Mutating a nanobody against a RelE/ParE family toxin

The target is a type II toxin-antitoxin system RelE/ParE family toxin from Myxococcota.

Target sequence: MKRTLRVLPDAEAELQSAAMWYEEKRRGLGIEFVAVVDRAFQSVLENPEACPVWRPDRPYRKRLLKRFPYVVFFSVDAATVEIVAVAHAKRRPGYWLDRRR

Starting nanobody, numbered sequentially like the target: EVQLVESGGGLVQPGGSLRLSCAASGRFFSLYNMGWFRQAPGKGRELVASINAADGSTYYPDSVEGRFTISRDNAKRMVYLQMNSLRAEDTAVYYCAATLLSISEDDYDYWGQGTQVTVSS

In silico complex, binder last:
Amino acid sequence: MKRTLRVLPDAEAELQSAAMWYEEKRRGLGIEFVAVVDRAFQSVLENPEACPVWRPDRPYRKRLLKRFPYVVFFSVDAATVEIVAVAHAKRRPGYWLDRRR
Amino acid sequence: EVQLVESGGGLVQPGGSLRLSCAASGRFFSLYNMGWFRQAPGKGRELVASINAADGSTYYPDSVEGRFTISRDNAKRMVYLQMNSLRAEDTAVYYCAATLLSISEDDYDYWGQGTQVTVSS
Repeated sequence: MKRTLRVLPDAEAELQSAAMWYEEKRRGLGIEFVAVVDRAFQSVLENPEACPVWRPDRPYRKRLLKRFPYVVFFSVDAATVEIVAVAHAKRRPGYWLDRRR
Repeated sequence: EVQLVESGGGLVQPGGSLRLSCAASGRFFSLYNMGWFRQAPGKGRELVASINAADGSTYYPDSVEGRFTISRDNAKRMVYLQMNSLRAEDTAVYYCAATLLSISEDDYDYWGQGTQVTVSS
């Protein structure tokens, strides 16, 4: 049983902005950040229910990134994992809740 | 993590046209600025076209401007180079390349294996 991965446009924009910011700080660091995100997305796809629920009254789970102060927020159903945010840990919790599909 | 594979090279007569394709692998293709480089025998590698990931803006050096057009299709993970009005001096191995940084000739992170373009009578 294999789910598809969907990355919301705003989450993709966050990923792009963070990767470019890290690469400007040090050449190669943005590449490392993208690799960490890619591994996190793969891990979520393989076992989404191993990831903690973000809040009990919301249908979202979270995955902390290794090495970088970012959290991946996603929802999951039988067919799809949907990445709703690639969020810096200092951002206001839930700022992404209003995102449209 | 990004792999790039060029195709579409070949033998063409002067004044002819050729379209190169670059197939990219990787989940995050759309994040990368893309470029085409060429290297003729005994010469250094030179940028011949680039396209910015964020706004789609393009760059061409004077030697190919008006003759070459870069484009990309993020949904298909493809980059193209349309080459028109080809000349003998366009003979080279053409490489597709990708980078996260601002487009400069020395900053590309990933490279394809190259495809040969030969322009002769």

All structures and binding effects here come from computation, not experiment.

Round 1 makes Asp109Asn in the nanobody's CDR3, which is predicted to improve binding. The aspartate forms a salt bridge with the target's Arg27 but sits near the like charge of its Glu23. Asparagine gives up the bridge, hydrogen-bonds to Glu23 and still packs against target Ile31. Relief from repulsion probably outweighs the lost bridge. This design becomes the template for further mutations.

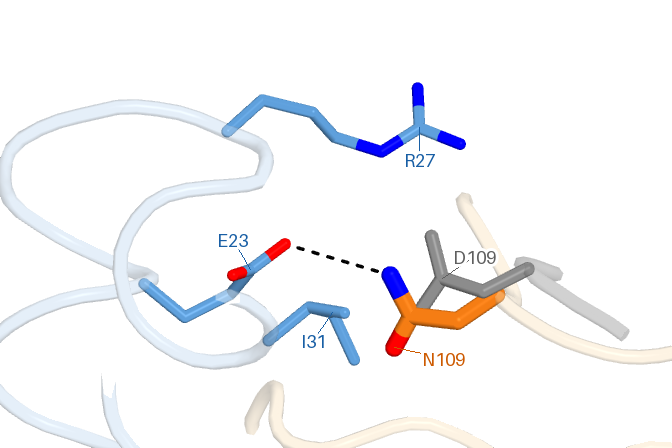
Asp109Asn beside target Glu23, Arg27 and Ile31, with the old side chain gray, the new one orange and the target blue. Each close-up shows one of several predicted models, with close polar atoms joined by dashes; the discussion ignores those that don't recur across predictions.

Round 2 combines Leu31Ile in CDR1 with Leu101Val and Ile103Pro in CDR3, giving a far better predicted binder. Nanobody residue 31 trades the target's Leu15 and Val34 for Glu12, while staying on Gln16. Val101 keeps target Glu23 but loses Glu24, and residue 103 has no steady contact either way. Branched side chains and proline may stiffen the loops, but no mutation can be credited individually. All three join the template.

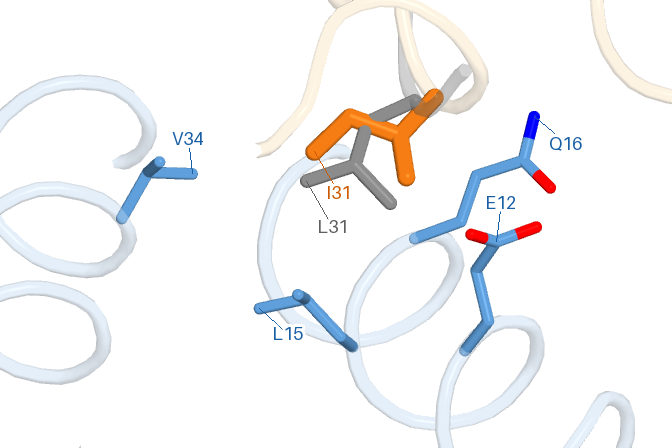
Leu31Ile with target Glu12, Leu15, Gln16 and Val34.

Round 3 tries Ile31Ser alone, and it is predicted to impair binding severely. The isoleucine rests on the target's Glu12 and Gln16, whereas the serine variant cannot be placed with confidence. Even these polar residues have greasy stems, and serine is probably too small and polar to cover them.

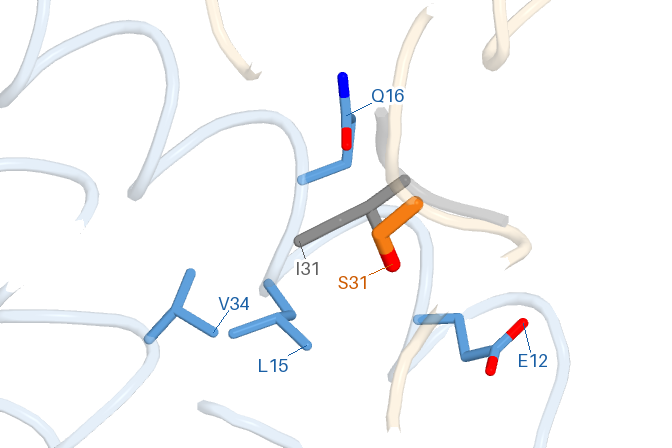
Ile31Ser with target Glu12, Leu15, Gln16 and Val34.

In round 4, Val101Leu, Ser104Thr and Tyr108Trp leave predicted binding about the same. The longer leucine reaches target Glu24 as well as Glu23, while CDR3 positions 104 and 108 make no lasting contact before or after. The template stays.

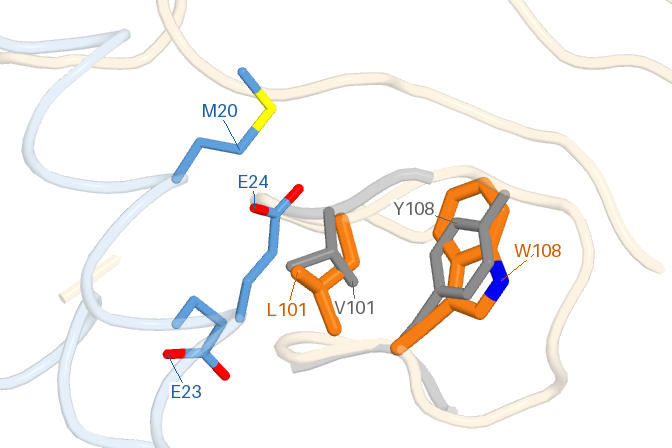
Val101Leu and Tyr108Trp with target Met20, Glu23 and Glu24.

Round 5 brings Ile31Ala, Tyr32Gly and Ala54Lys, and the result is a much poorer predicted binder. No reliable pose emerges. In the template, Tyr32 grazes the target's Ile31 and Val34, and Ala54 in CDR2 grazes its Gln16. Shrinking nanobody residue 31 echoes the serine result, although the other mutations may contribute.

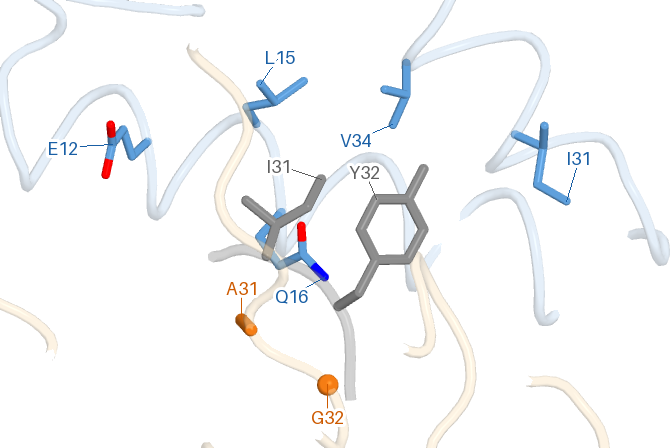
Ile31Ala and Tyr32Gly with target Glu12, Leu15, Gln16, Ile31 and Val34.

Ala53Ser, Leu100Asp and Val101Tyr, in round 6, are predicted to impair binding greatly. The model has no trustworthy placement for this variant. Leu100 normally lies against the target's Ala19, Glu23, Gly30 and Ile31, so aspartate would put a negative charge on a largely nonpolar patch beside a glutamate. That is a plausible cause, though not separable from the changes near target Gln16 and Glu23.

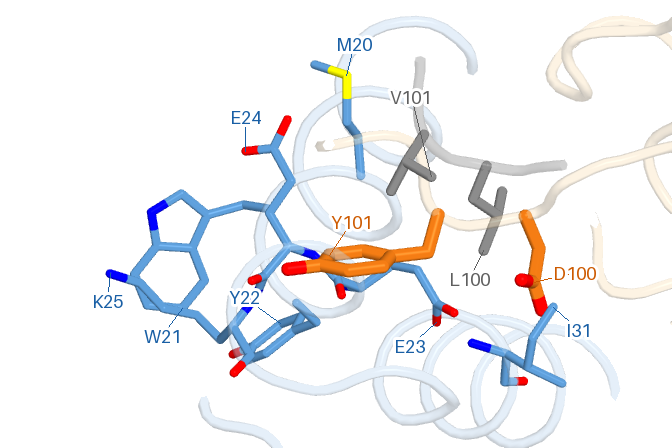
Leu100Asp and Val101Tyr, laid onto the template's pose, with target Met20, Glu23, Glu24 and Ile31.

Round 7 tests Arg27Gly, Ala53Gly and Asn109Ser, which make a far poorer predicted binder. The nanobody's Arg27, in CDR1, loses its salt bridge to target Asp38 and its packing on Leu5 and Phe41. Ser109 only brushes target Glu23 and Ile31, and residue 53 remains marginal. Nanobody Ile31 gains contacts with target Gln16 and Val34, apparently too little to compensate.

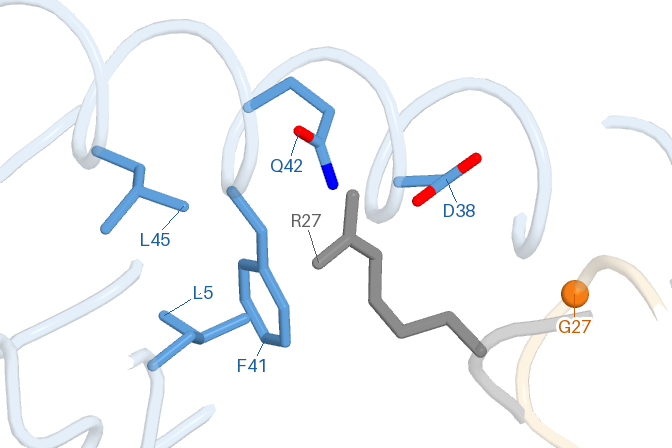
Arg27Gly with target Leu5, Asp38, Phe41, Gln42 and Leu45.

With Ala54Gly, Asn109Gln and Tyr110Leu, round 8 yields a poorer predicted binder. Gln109 still hydrogen-bonds to target Glu23, but neither it nor Leu110 packs on target Ile31 as their predecessors do. The template's salt bridge from Asp107 to target Arg27 also disappears, while residue 54 still just skims Gln16. Uncovering the target's isoleucine may be part of the cost.

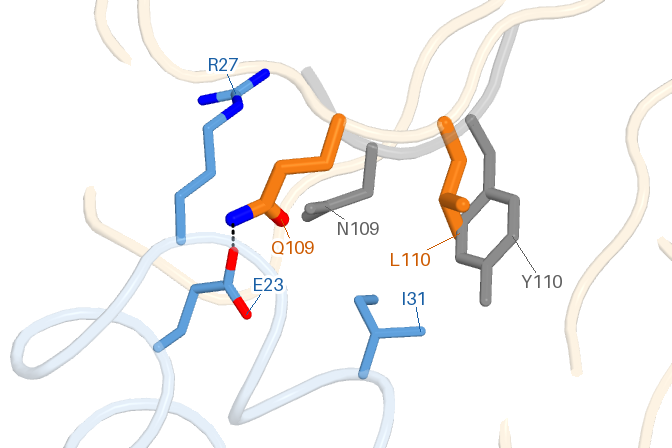
Asn109Gln and Tyr110Leu with target Glu23, Arg27 and Ile31.

Round 9 introduces Arg27Tyr, Asp107Trp and Asn109Arg, a set predicted to impair binding heavily. The pose becomes uncertain. Aromatic rings cannot reproduce the salt bridges to the target's Asp38 and Arg27, and an arginine at 109 could bring like charges together near that same Arg27.

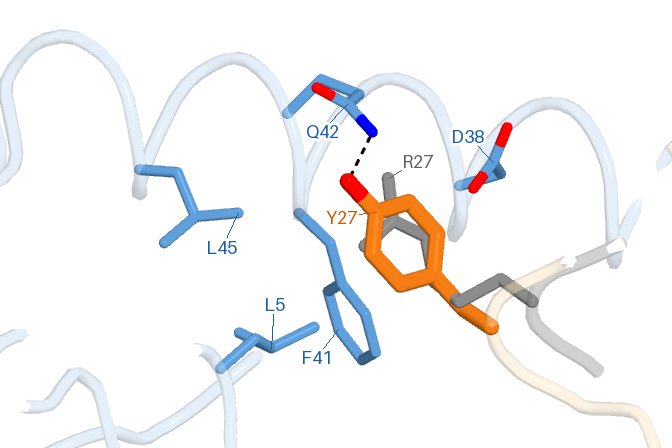
Arg27Tyr with target Leu5, Asp38, Phe41, Gln42 and Leu45.

Round 10 makes Ile31Val, Ala53His and Ala54Tyr, and this too is a much poorer predicted binder. Val31 packs on the target's Leu15 and Gln16 instead of Glu12 and Gln16. His53 gains packing and a hydrogen bond with Gln16, while Tyr54 finds no steady partner. These contacts do not readily explain so large a drop.

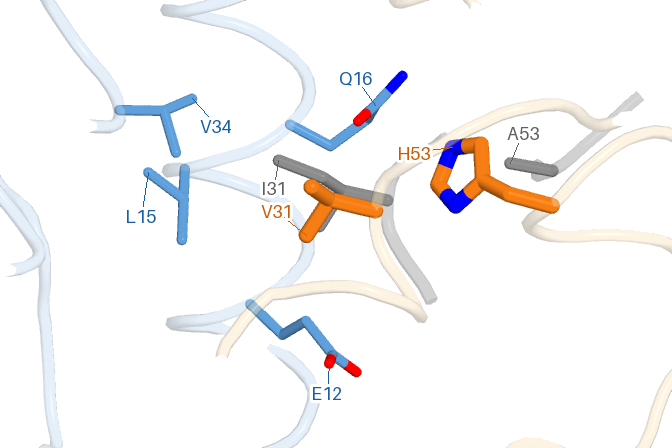
Ile31Val and Ala53His with target Glu12, Leu15, Gln16 and Val34.

In round 11, Ile31Val, Asp107Leu and Asn109Leu are predicted to impair binding sharply. The pose shifts, with Val31 on target Leu15 and Gln16, where its backbone makes a hydrogen bond. The leucines cannot maintain the salt bridge to target Arg27 or the hydrogen bond to Glu23, and the nanobody's Arg27 comes off Leu5 and Phe41. Nonpolar side chains seem ill suited to these charged partners, though valine may share the blame.

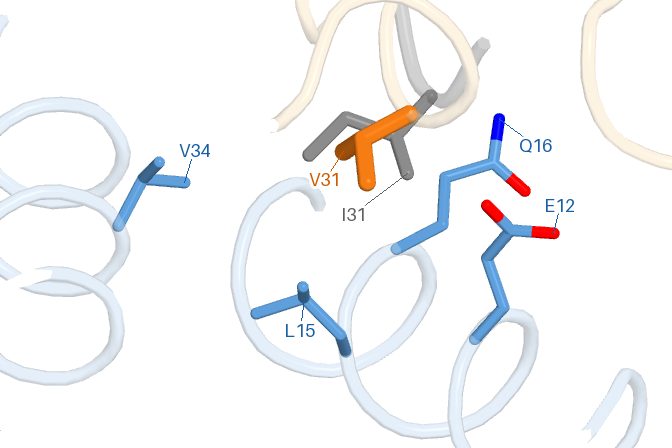
Ile31Val with target Glu12, Leu15, Gln16 and Val34.

Round 12 isolates Val101Leu, and predicted binding is essentially unchanged. Leucine again adds target Glu24 to the contact with Glu23, suggesting that the extra reach is worth little by itself. The template keeps valine.

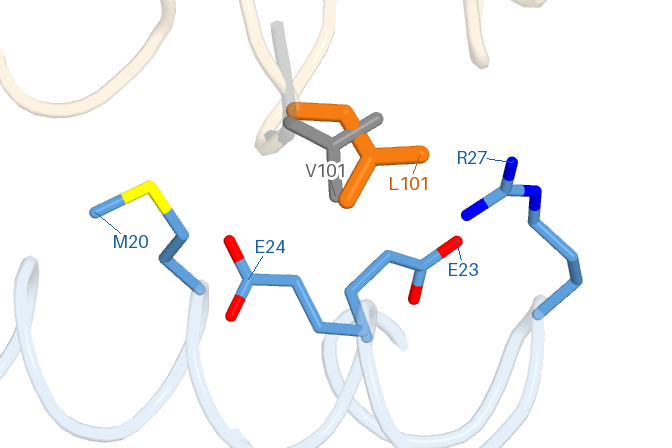
Val101Leu with target Met20, Glu23, Glu24 and Arg27.

Round 13 groups Arg27Leu, Phe28Leu and Leu100Tyr, producing a far poorer predicted binder. No dependable pose is found. The template's Phe28 spreads over the target's Leu15, Val34, Val37, Asp38 and Phe41, a mostly hydrophobic helical surface that leucine would cover less fully. The charge facing Asp38 also goes, and tyrosine may crowd the patch around target Gly30.

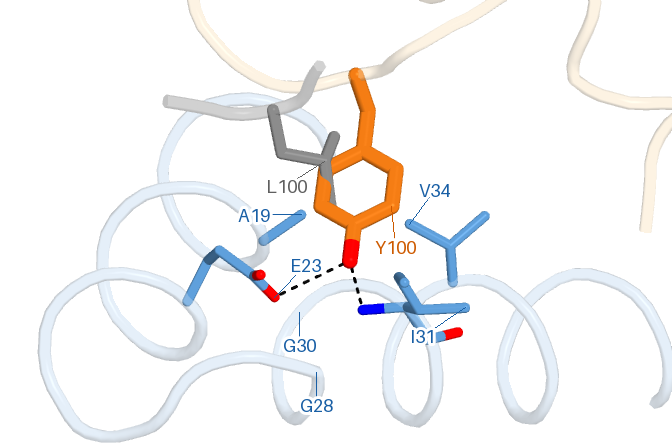
Leu100Tyr with target Ala19, Glu23, Gly28, Gly30, Ile31 and Val34.

Tyr32Ile, Ala53His and Ala54Thr follow in round 14 and are predicted to impair binding greatly. The original residues touch the target only lightly, at Ile31, Val34 and Gln16, yet the variant has no convincing pose. The contacts offer little explanation; these positions may help shape the loops.

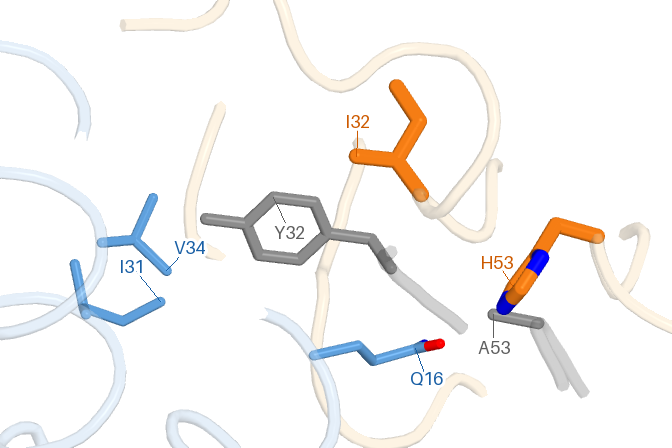
Ala53His and Tyr32Ile with target Gln16, Ile31 and Val34.

Round 15 places Gly56Arg in CDR2, with no appreciable change in predicted binding. Neither residue engages the target steadily, so the new charge presumably faces solvent. It is not kept.

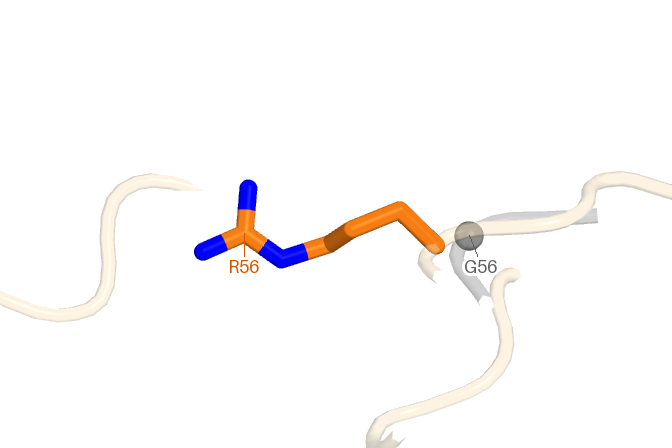
Gly56Arg, with no target residue near enough to draw.

Round 16 joins Met34Val, Val101Leu and Glu105Ser, giving a better predicted binder. Leu101 regains target Glu24, while nanobody positions 34 and 105 have no steady contacts before or after. The nanobody's Ile31 gains a backbone hydrogen bond to Gln16, and its Arg27 leaves Phe41. Since Val101Leu alone is neutral, the gain probably involves the other mutations, perhaps through loop shape or less negative charge near an acidic surface. This becomes the template.

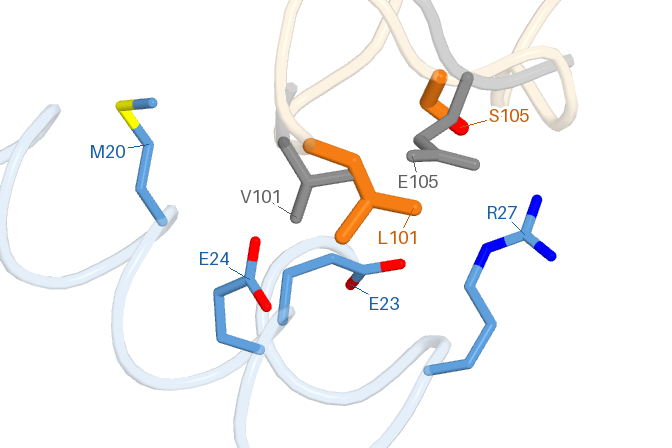
Val101Leu and Glu105Ser with target Met20, Glu23, Glu24 and Arg27.

In round 17, Asn33Ser, Ser102Gly and Asp107Arg are predicted to impair binding severely. The nanobody adopts a different pose. Residue 33 loses its slight touch on target Met20, residue 102 moves from Glu24 to Asp38, and Arg107 only brushes Leu5, Val7 and Glu12. Reversing the charge at 107 would turn attraction to target Arg27 into repulsion, which may drive the move.

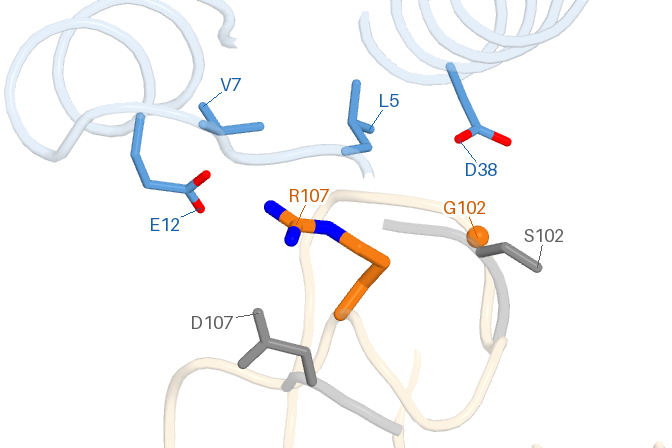
Asp107Arg and Ser102Gly, with the old binder laid onto the new pose, near target Leu5, Val7, Glu12 and Asp38.

Round 18 tries Arg27Lys, Leu100Ile and Asp107Gly, for a much poorer predicted binder. Its placement is unreliable. Lysine keeps the charge but may not match arginine's links to target Asp38 and Gln42, isoleucine reshapes the contact around Ala19 and Gly30, and glycine cannot pair with target Arg27. Any of these could matter.

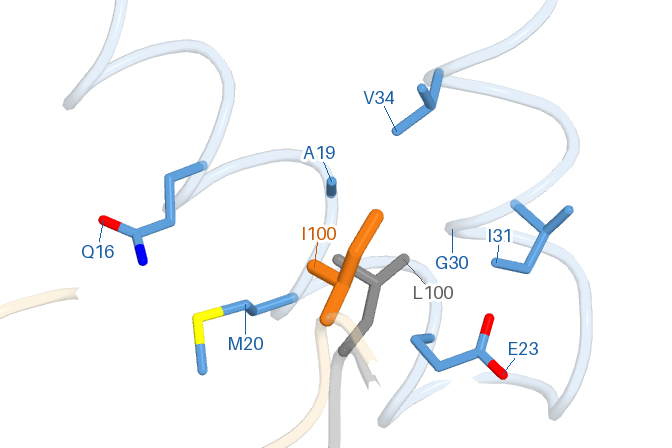
Leu100Ile, laid onto the template's pose, with target Ala19, Glu23, Gly30 and Ile31.

Round 19 combines Tyr32Met, Leu100Val and Asn109Arg, which are predicted to impair binding drastically. Again the model settles on no credible pose. All three original residues pack on the target's Ile31, so changing them together probably disrupts that shared contact.

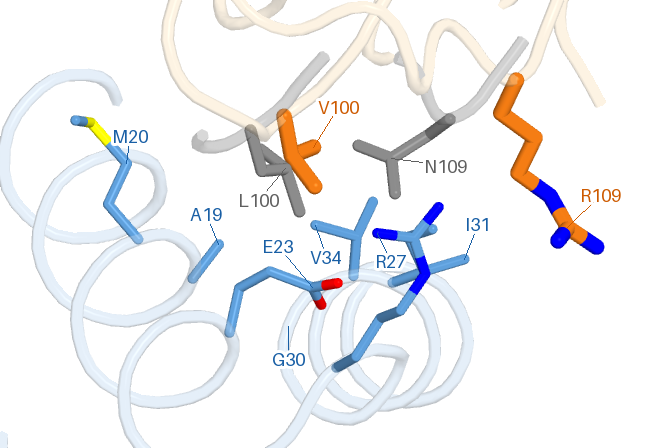
Leu100Val and Asn109Arg with target Ala19, Glu23, Arg27, Gly30 and Ile31.

The best design is the round 16 template, a far better predicted binder than the start, with a confidently modelled interface. It carries Leu31Ile, Met34Val, Ile103Pro, Glu105Ser and Asp109Asn, with residue 101 back to leucine.

Final sequence: EVQLVESGGGLVQPGGSLRLSCAASGRFFSIYNVGWFRQAPGKGRELVASINAADGSTYYPDSVEGRFTISRDNAKRMVYLQMNSLRAEDTAVYYCAATLLSPSSDDYNYWGQGTQVTVSS

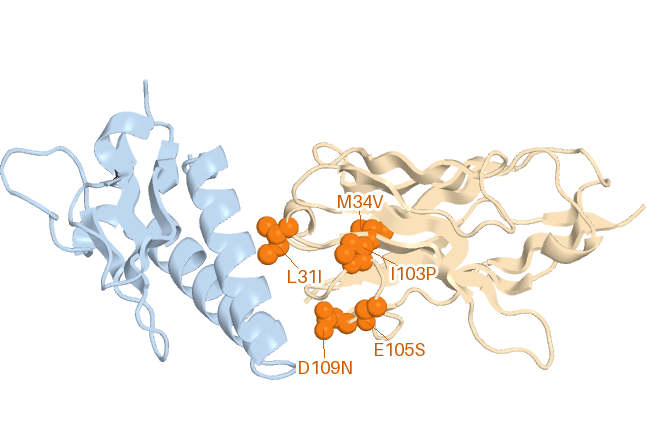
The final complex, with the target pale blue, the nanobody pale orange and side chains that differ from the start as orange spheres.

The predictions favor a binder that covers the target's helices with hydrophobic side chains and matches the charges around them. In CDR1, that means Phe28 on the Leu15, Val34, Val37 and Phe41 surface, a sizeable aliphatic residue such as Ile31 against Glu12 and Gln16, and Ser30 hydrogen-bonding to Glu12. Leu100 fills the patch by target Ala19 and Gly30, and joins Tyr32, Asn109 and Tyr110 around target Ile31. Position 101 accepts valine or leucine.

Among polar contacts, the predictions favor the nanobody's Arg27 facing target Asp38, its Asp107 facing target Arg27, and a neutral Asn109 beside Glu23. They argue against a small residue at nanobody position 31, a negative charge at 109, and losing either salt bridge. Every variant altering nanobody position 27, 28, 32, 100 or 107 is a much poorer predicted binder, but always with other mutations present, so the individual requirements remain inferences.